Changing an antibody Fv against a HEPN domain-containing protein

The target is a bacterial HEPN domain-containing protein: MNRGLDWLGQARRDLAHAEHAARGGHFEWAAFAAHQAAEKAVKGLLLGLGGEGWGQSVLRLLEGLQERLDVPPALLDAARRLDRHHILARYPNGCPAGLPSEYCTERDAVEAIADARAIVEFCERAFPRP

The starting Fv, with VH and VL each numbered sequentially: VH: QVQLVQSGAEVKKPGSSVKVSCKASGGILKYLIIIWVRQAPGQGLEWMGRISPNKGTTNYAQKFQGRVTITADKSTTTAYMELSSLRSEDTAVYYCARDKFVVFLYYLLDWGQGTLVTVSS VL: DIQMTQSPSTLSASVGDRVTITCRASQSIDYGLAWYQQKPGKAPKLLIYKASSLQSGVPSRFSGSGSGTEFTLTISSLQPDDFATYYCQQGLSPPYTFGQGTKLEIK

A model of the two together, with the target as the first chain:
């Protein structure tokens, strides 16, 4: 079984989940799912290249790829933004006055989804072919 | 499995240079990191430097900075290590290896057979 | 440079013994440690990476543990094929230094 392709498939499902959550007004969950999509996509690419990554930081995973691939600077910026959403969604008391939904707007969700889509698409294009 | 085949043993005089080749085959070659390590007789392993063949970027141990040059030719899938101003203490087996691809961690997975370089007058 | 110190330098053991080799880093390398086996006249072979991950094709009698500055390689039941020299290596920060080696000899 090709684990890299399984991770890319899971990334696409998470991206679809993010889009669905955003349409339902669940912006914090949309941002969280977007982060998960990007993380899984980069891990899928790493596995496809015969490597592996660890941790949950999309930025760190992409930085690890830079030595071997041309990773556009815009994707590093996208990953940086996505990593912020992961922290907020996981630790509501990083905002001790309220729930994550109080700090995530529709704009935040739309941006997170666009950032994740760009990263997923990059990983799919860079994924090795037979 | 990546296979790495190195050039043959060499005998060199002090003050000269040596260039050892490392031809890679198998696997996904453009994404390899090639690492050079040496081992003096009866001694341990010493990391010298590395190259990303696709990017052309290198990193050298400070001890070898200024004497070592690592290059790669993607068209022939061959990496090279050149060590200049040779001294008797440079007598060693020189290995190339490719990395175990773990993000931010550099381990040596597939190794060449080694190239003995003897520096004597 | 991060210095890697192995102990013991030489270890004598018999087939079937459980042996442990330790490696200390001069500063924290988190889980950035690998173990290699080298037999005379041959290139080293990767056994363990990320402190405890077993490389494909390596027998399960080999295991690694530790983090930070203290690490161990354990062979649970020594086999004739295991008499060799073992090296630790930190892969976190260049230069990616090796320990001085531990020679495992037949008693």
């Amino acid at each position: 079984m090709n684990r890299g392709l399984d991770w890319l498939g899971q990334a696409r499902r998470d991206l679809a989940h993010a889009e669905h959550a955003a349409r339902g007004g669940h912006f914090e969950w949309a941002a969280f799912a977007a982060h998960q999509a990007a993380e899984k996509a980069v891990k899928g690419l790493l596995l496809g290249l015969g490597g592996e990554g660890w941790g949950q930081s999309v930025l760190r995973l992409l930085e690890g790829l830079q030595e071997r691939l041309d990773v556009p600077p815009a994707l590093l910026d996208a990953a940086r933004r996505l990593d912020r959403h992961h922290i907020l969604a996981r630790y509501p008391n990083g905002c001790p006055a309220g729930l994550p939904s109080e700090y995530c707007t529709e704009r935040d969700a739309v941006e997170a989804i666009a950032d994740a889509r760009a990263i997923v698409e990059f990983c799919e294009r860079a994924f090795p072919r037979p | 499995q990546v296979q790495l085949v190195q050039s043959g043993a060499e005998v060199k005089k002090p003050g000269s240079s040596v260039k050892v080749s490392c031809k890679a085959s198998g696997g996904i070659l453009k994404y390899l990191i090639i690492i050079w390590v040496r081992q003096a007789p009866g001694q341990g392993l010493e990391w010298m430097g590395r190259i990303s063949p696709n990017k052309g970027t290198t990193n050298y141990a400070q001890k070898f900075q200024g004497r070592v040059t690592i290059t790669a030719d993607k068209s022939t899938t061959t990496a090279y290590m050149e060590l200049s101003s040779l001294r008797s203490e440079d007598t060693a087996v020189y290995y190339c290896a490719r990395d175990k691809f773990v993000v931010f961690l550099y381990y040596l997975l597939d190794w060449g057979q080694g190239t003995l370089v003897t520096v004597s007058s | 440079d991060i210095q890697m110190t192995q102990s013991p330098s030489t270890l004598s053991a018999s087939v079937g013994d459980r042996v442990t080799i330790t490696c200390r880093a001069s500063q924290s390398i988190d889980y950035g440690l690998a173990w290699y086996q080298q037999k005379p006249g041959k290139a080293p072979k990767l056994l363990i990476y990320k402190a405890s991950s077993l490389q494909s094709g390596v027998p399960s009698r080999f295991s690694g543990s530790g983090s930070g500055t203290e690490f161990t390689l354990t062979i649970s039941s020594l086999q004739p094929d295991d008499f060799a020299t073992y090296y630790c290596q930190q892969g976190l920060s260049p230069p990616y230094t090796f320990g001085q080696g531990t020679k495992l000899e037949i008693k």

All structures and binding effects here are computed, and only experiments could confirm them.

Q: Round 1 makes VH D99W and V102Y. VH D99 forms a salt bridge with target R68, and V102 rests against target E52. Is the variant predicted to be affinity-enhancing, affinity-reducing or neutral?

A: Strongly affinity-reducing, by prediction, so the starting design remains the incumbent. The variant has no reliable placement on the target. Losing the charge pair and adding two bulky rings could each contribute.

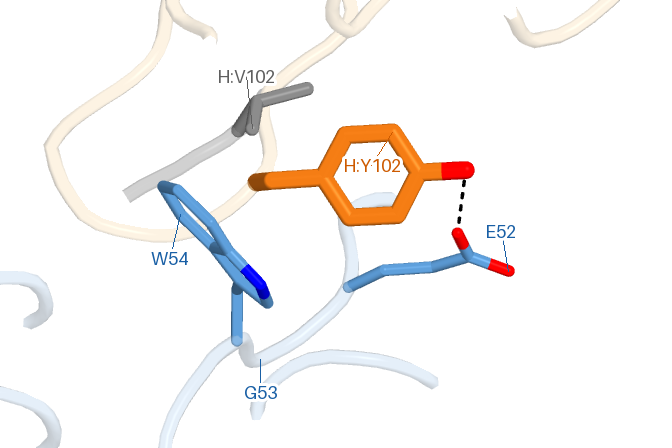
VH V102Y near target E52, G53 and W54, with the old side chain gray, the new one orange and target residues blue. Throughout, dashed lines are the polar contacts of just the one model drawn; the text follows the consensus of the predictions, so the two can differ.

Q: VH F101 lies against target L46, L49, G50, G51 and R68, with a backbone hydrogen bond to E52, while VH L105 touches target W54. Is predicted binding better after VH F101L and L105D, or not?

A: Not. It is worse, and the incumbent stays. L101 keeps most of the ring's contacts, but D105 leaves target W54, and VH V103 and Y106 lose packing. Reduced hydrophobic coverage is a likely cause, though neither change is isolated.

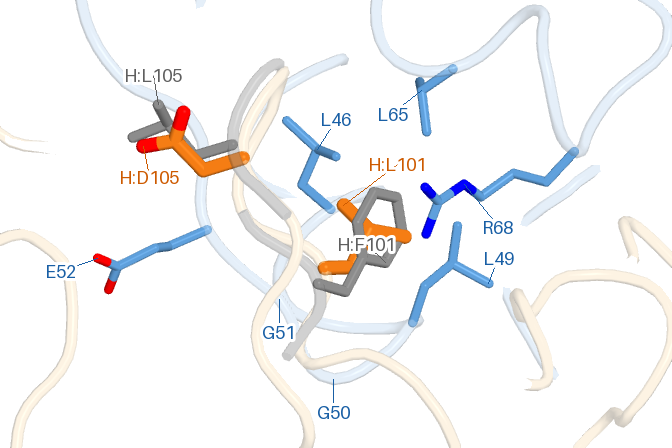
VH F101L and L105D, with target L46, L49, G50, G51, E52 and R68.

Q: VH L32 only grazes target R68. Is modelled binding preserved, improved or reduced following VH L32I?

A: Preserved, and the change is not kept. I32 is just as peripheral, which probably explains the tolerance. New contacts from VH Y31 to target R68 and from VH K55 to target L69 bring no clear benefit.

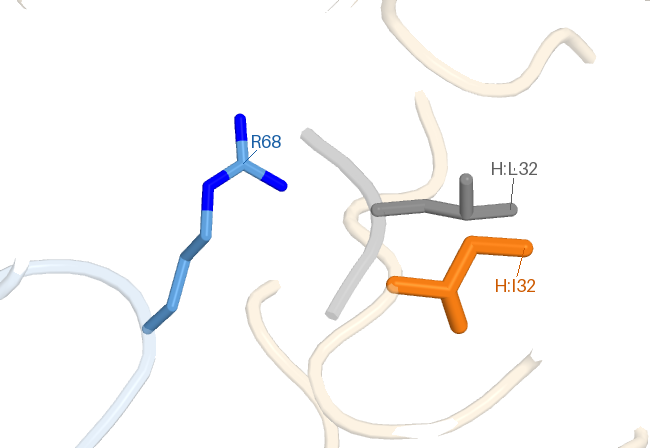
VH L32I beside target R68.

Q: VH F104 sits against a target helix at R60, E63 and G64. After VH F104H, is the Fv predicted to bind more or less avidly?

A: More avidly, it seems, and this variant becomes the incumbent. H104 keeps those contacts and adds hydrogen bonds to the target backbone at R60 and G64, although VH V103 loses touch with target G53. Histidine probably suits this spot because its flat ring can both cover the helix and engage its polar atoms.

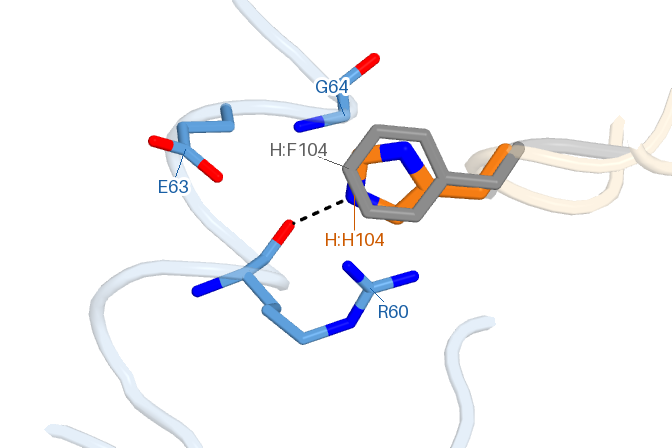
VH F104H with target R60, E63 and G64.

Q: Round 5 combines VH Y31I, F101K and V102F with VL Y49K. VH Y31 touches target L49 and makes a backbone hydrogen bond to R68, and VH F101 covers target L46 and L49. VH V102 and, faintly, VL Y49 meet target E52. What is the expected binding outcome?

A: Probably much diminished binding, so the incumbent stands. No dependable bound arrangement emerges. A charged lysine facing the target's leucines is a plausible problem, but the other changes may share the blame.

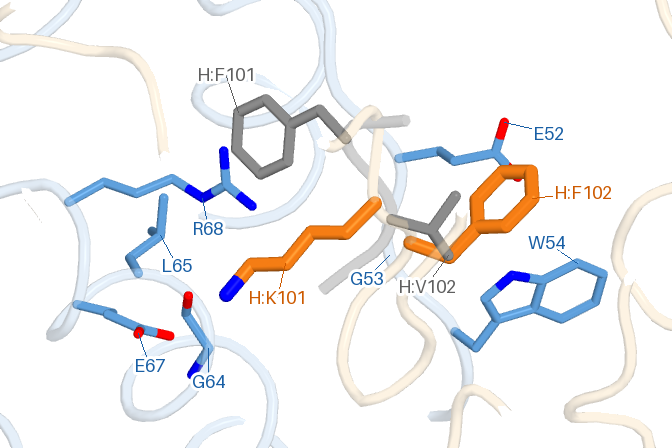
VH F101K and V102F laid onto the earlier design's pose, with target E52, W54, G64, L65 and R68.

Q: VH Y31 and F101 both touch target L49, VH L32 brushes target R68, and VH Y106 leans on and hydrogen-bonds to target E67. Weaker or stronger in the model: the Fv with VH Y31R, L32F, F101S and Y106N?

A: Far weaker, and the changes are dropped. The complex cannot be modelled with confidence. Replacing three interface rings with polar or charged groups probably removes too much packing.

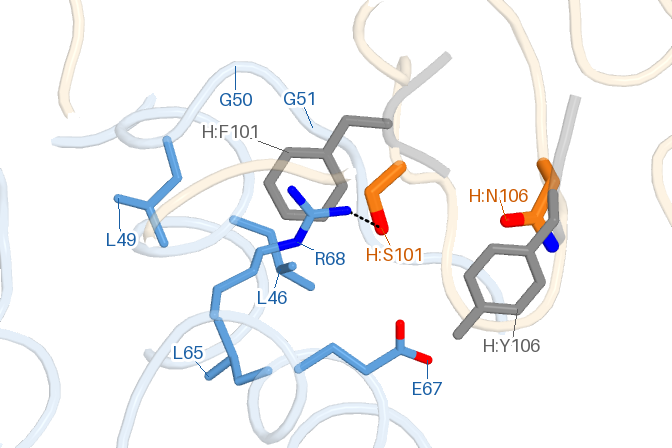
VH F101S and Y106N, with target L46, L49, E67 and R68.

Q: Round 7 makes VH Y106H, replacing the tyrosine that covers and hydrogen-bonds to target E67. Is its predicted effect affinity-enhancing, affinity-reducing or neutral?

A: Neutral, and the incumbent keeps tyrosine. H106 retains the hydrogen bond without the packing. VH D99 and F101 gain contacts while H104 loses some, so the shifts may cancel.

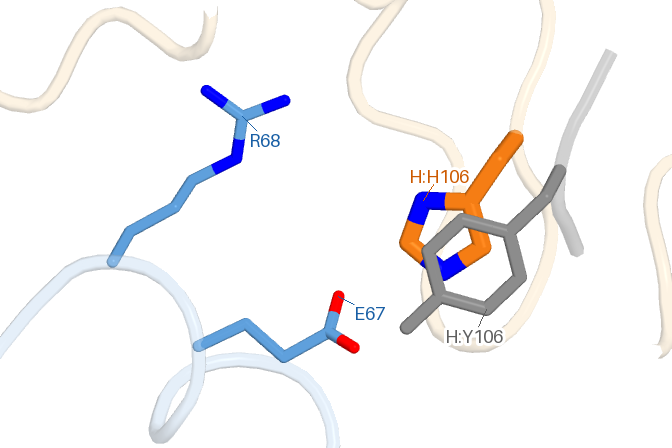
VH Y106H with target E67 and R68.

Q: VH D99 pairs with target R68, which VH L32 skims. VH F101 covers target L46 and L49, and VL Y49 just reaches target E52. Is computed binding better after VH L32I, D99E and F101Y plus VL Y49W, or not?

A: Not. It is worse, and nothing carries forward. VH E99 loses the salt bridge and sits near the like-charged target E67. VH Y101 leaves the leucines for target G64, and VH V103 and H104 lose hydrogen bonds to the target backbone. Repulsion and a disturbed loop probably outweigh the new contact between VL W49 and target W54.

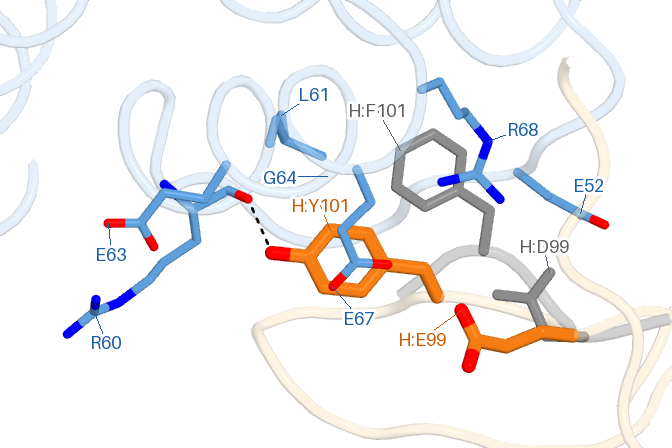
VH F101Y and D99E, with the old binder laid onto the new pose, near target E52, G64, E67 and R68.

Q: VH F101 contacts target L46, L49, G51 and R68. Is predicted binding preserved, improved or reduced following VH F101H alone?

A: Reduced, so phenylalanine stays. H101 gains hydrogen bonds to target R68 and the G64 backbone but loses both leucines. The swap that helps at VH 104 hurts here, suggesting that hydrophobic contact matters more at this site than extra hydrogen bonds.

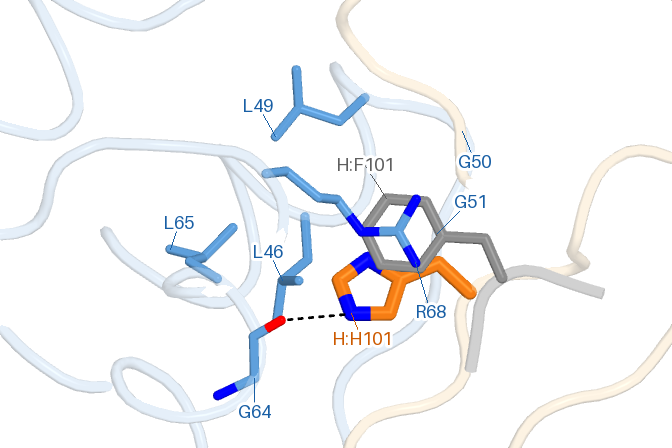
VH F101H with target L46, L49, G51, G64 and R68.

Q: VH R50 forms a salt bridge with target E67. After VH R50I, is the Fv expected to bind more or less avidly?

A: Apparently neither; predicted binding looks unchanged, and the incumbent stays. I50 makes no lasting target contact. The bridge may add little net benefit, perhaps because pairing charges also costs them contact with water.

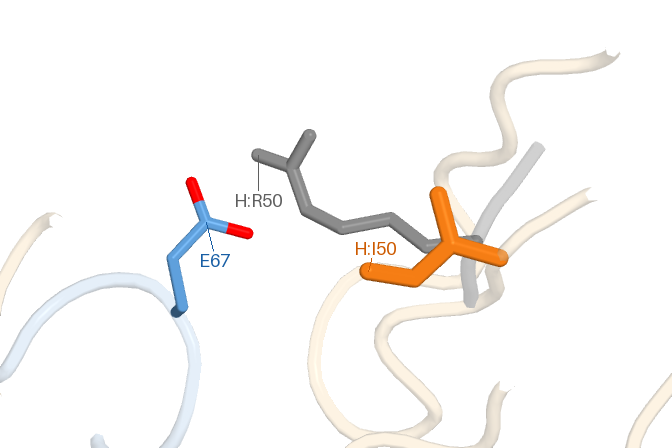
VH R50I beside target E67.

Q: VH I33 rests on target R68, and VL Y49 lightly touches target E52. What is the expected binding outcome of VH I33T with VL Y49F?

A: Probably diminished binding, and neither change is kept. VH T33 trades packing for a hydrogen bond to target R68, and contacts rearrange around VH P53 to K55. VL F49 remains marginal. The lost hydrophobic support for target R68 may be responsible, but the missing tyrosine hydroxyl cannot be excluded.

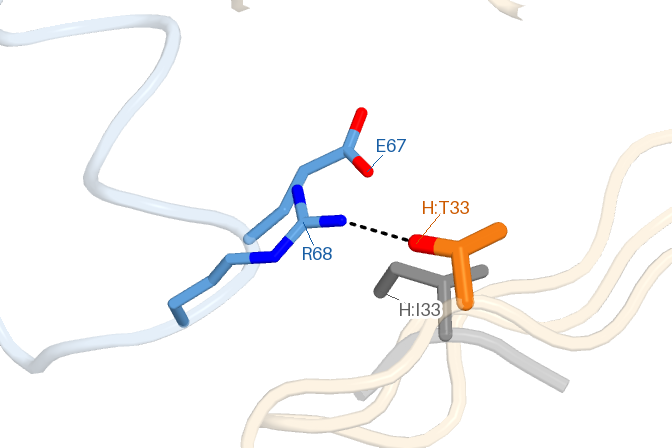
VH I33T with target E67 and R68.

Q: VH N54 hydrogen-bonds to the backbone of target R68, while VL P94 has no consistent target contact. Weaker or stronger, by prediction: the Fv with VH N54F and VL P94S?

A: Stronger, and both changes enter the incumbent. VH F54 gives up the hydrogen bond and spreads over target R68, L69 and D70, while VL S94 stays unengaged. The added packing is a plausible reason, though neither change is tested alone.

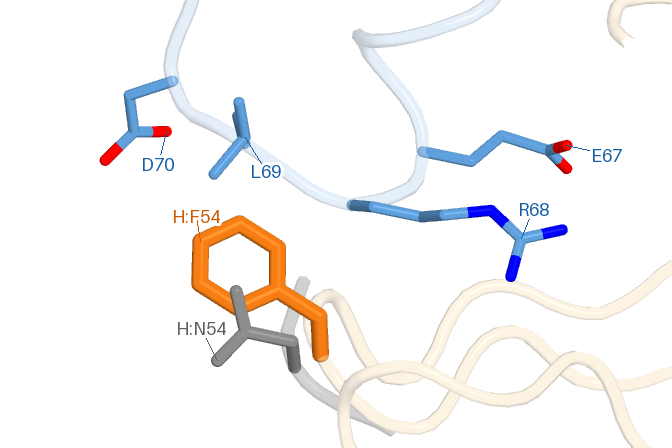
VH N54F with target E67, R68, L69 and D70.

Q: Round 13 makes VH L32I and L108A with VL Y31K and L92T. VH L32 grazes target R68, and the others have no regular target contact. Is the variant modelled as affinity-enhancing, affinity-reducing or neutral?

A: Affinity-enhancing in the model, and it becomes the incumbent. VH I32 still grazes target R68, VL K31 just reaches target W54, and VH F54 loses its packing against target R68 and D70. These contacts do not explain the gain.

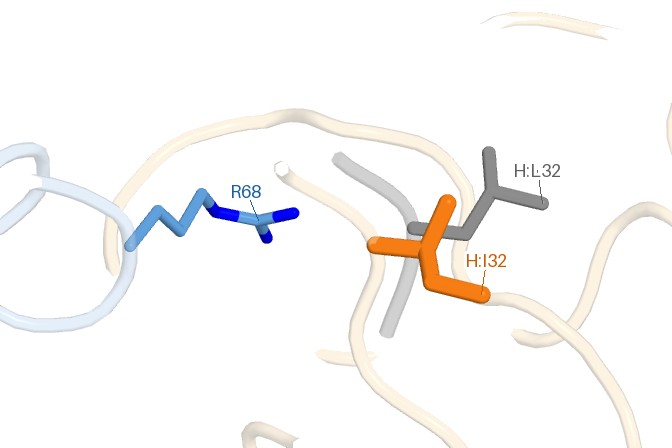
VH L32I near target R68.

Q: VH F101 lies across target L46, L49, G50, G51 and R68. Is predicted binding better after VH F101D, or not?

A: Not. It is far worse, and the incumbent holds. No credible bound position is found. Even with target R68 nearby, a short charged side chain seems a poor match for this largely nonpolar patch.

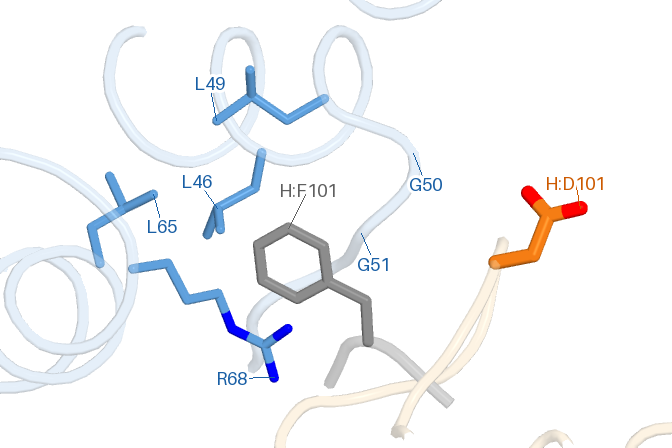
VH F101D laid onto the earlier design's pose, with target L46, L49, G50, G51 and R68.

Q: VH Y31 touches target L49, R68 and L69, VH R50 pairs with target E67, and VH F54 skims target R68. VH H104 sits on target R60, E63 and G64. Is computed binding preserved, improved or reduced following VH Y31M, R50K, F54A and H104Q?

A: Greatly reduced, and the changes are discarded. VH K50 keeps the salt bridge and A54 meets target R68, but VH M31 holds only target L49, and VH Q104 leaves the helix to brush target W54. Losing the rings at VH 31 and 104 is a likely cause, though the effects cannot be separated.

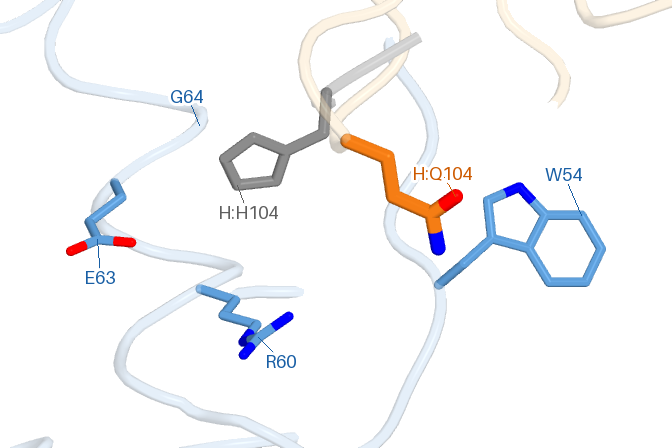
VH H104Q with target W54, R60, E63 and G64.

The best design is the round 13 incumbent, carrying VH L32I, N54F, F104H and L108A with VL Y31K, L92T and P94S. It is predicted to bind far better than the start, with moderate confidence in the modelled interface.

Its sequence: VH: QVQLVQSGAEVKKPGSSVKVSCKASGGILKYIIIIWVRQAPGQGLEWMGRISPFKGTTNYAQKFQGRVTITADKSTTTAYMELSSLRSEDTAVYYCARDKFVVHLYYALDWGQGTLVTVSS VL: DIQMTQSPSTLSASVGDRVTITCRASQSIDKGLAWYQQKPGKAPKLLIYKASSLQSGVPSRFSGSGSGTEFTLTISSLQPDDFATYYCQQGTSSPYTFGQGTKLEIK

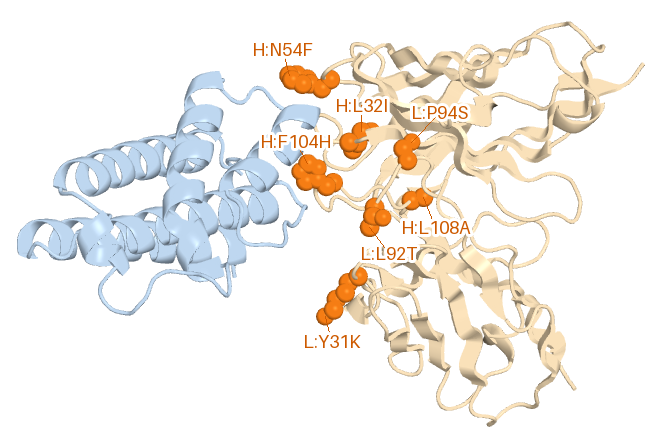
The final complex, with the target pale blue, the binder pale orange and side chains that differ from the start as orange spheres.

The predictions favor an interface built around CDR-H3. Its clearest preference is at VH 101, where a nonpolar ring covers target L46 and L49, and histidine or aspartate alone lowers predicted binding. VH 104 instead favors a polar ring that hydrogen-bonds to the helix backbone at target R60. VH F101 and V103 hold the backbone of target E52, VL K50 pairs with its charge, and hydrophobic VH L105 meets target W54.

Around target R68, the favored design keeps aspartate at VH 99, isoleucine at VH 33 and tyrosine at VH 31, and adds phenylalanine at VH 54, although all of this evidence comes from combined changes. The partners of target E67 are more forgiving, since VH 50 accepts isoleucine and VH 106 accepts histidine. The predictions argue against polar or charged side chains at VH 101, against placing an acid near target E67, and against removing several interface rings at once.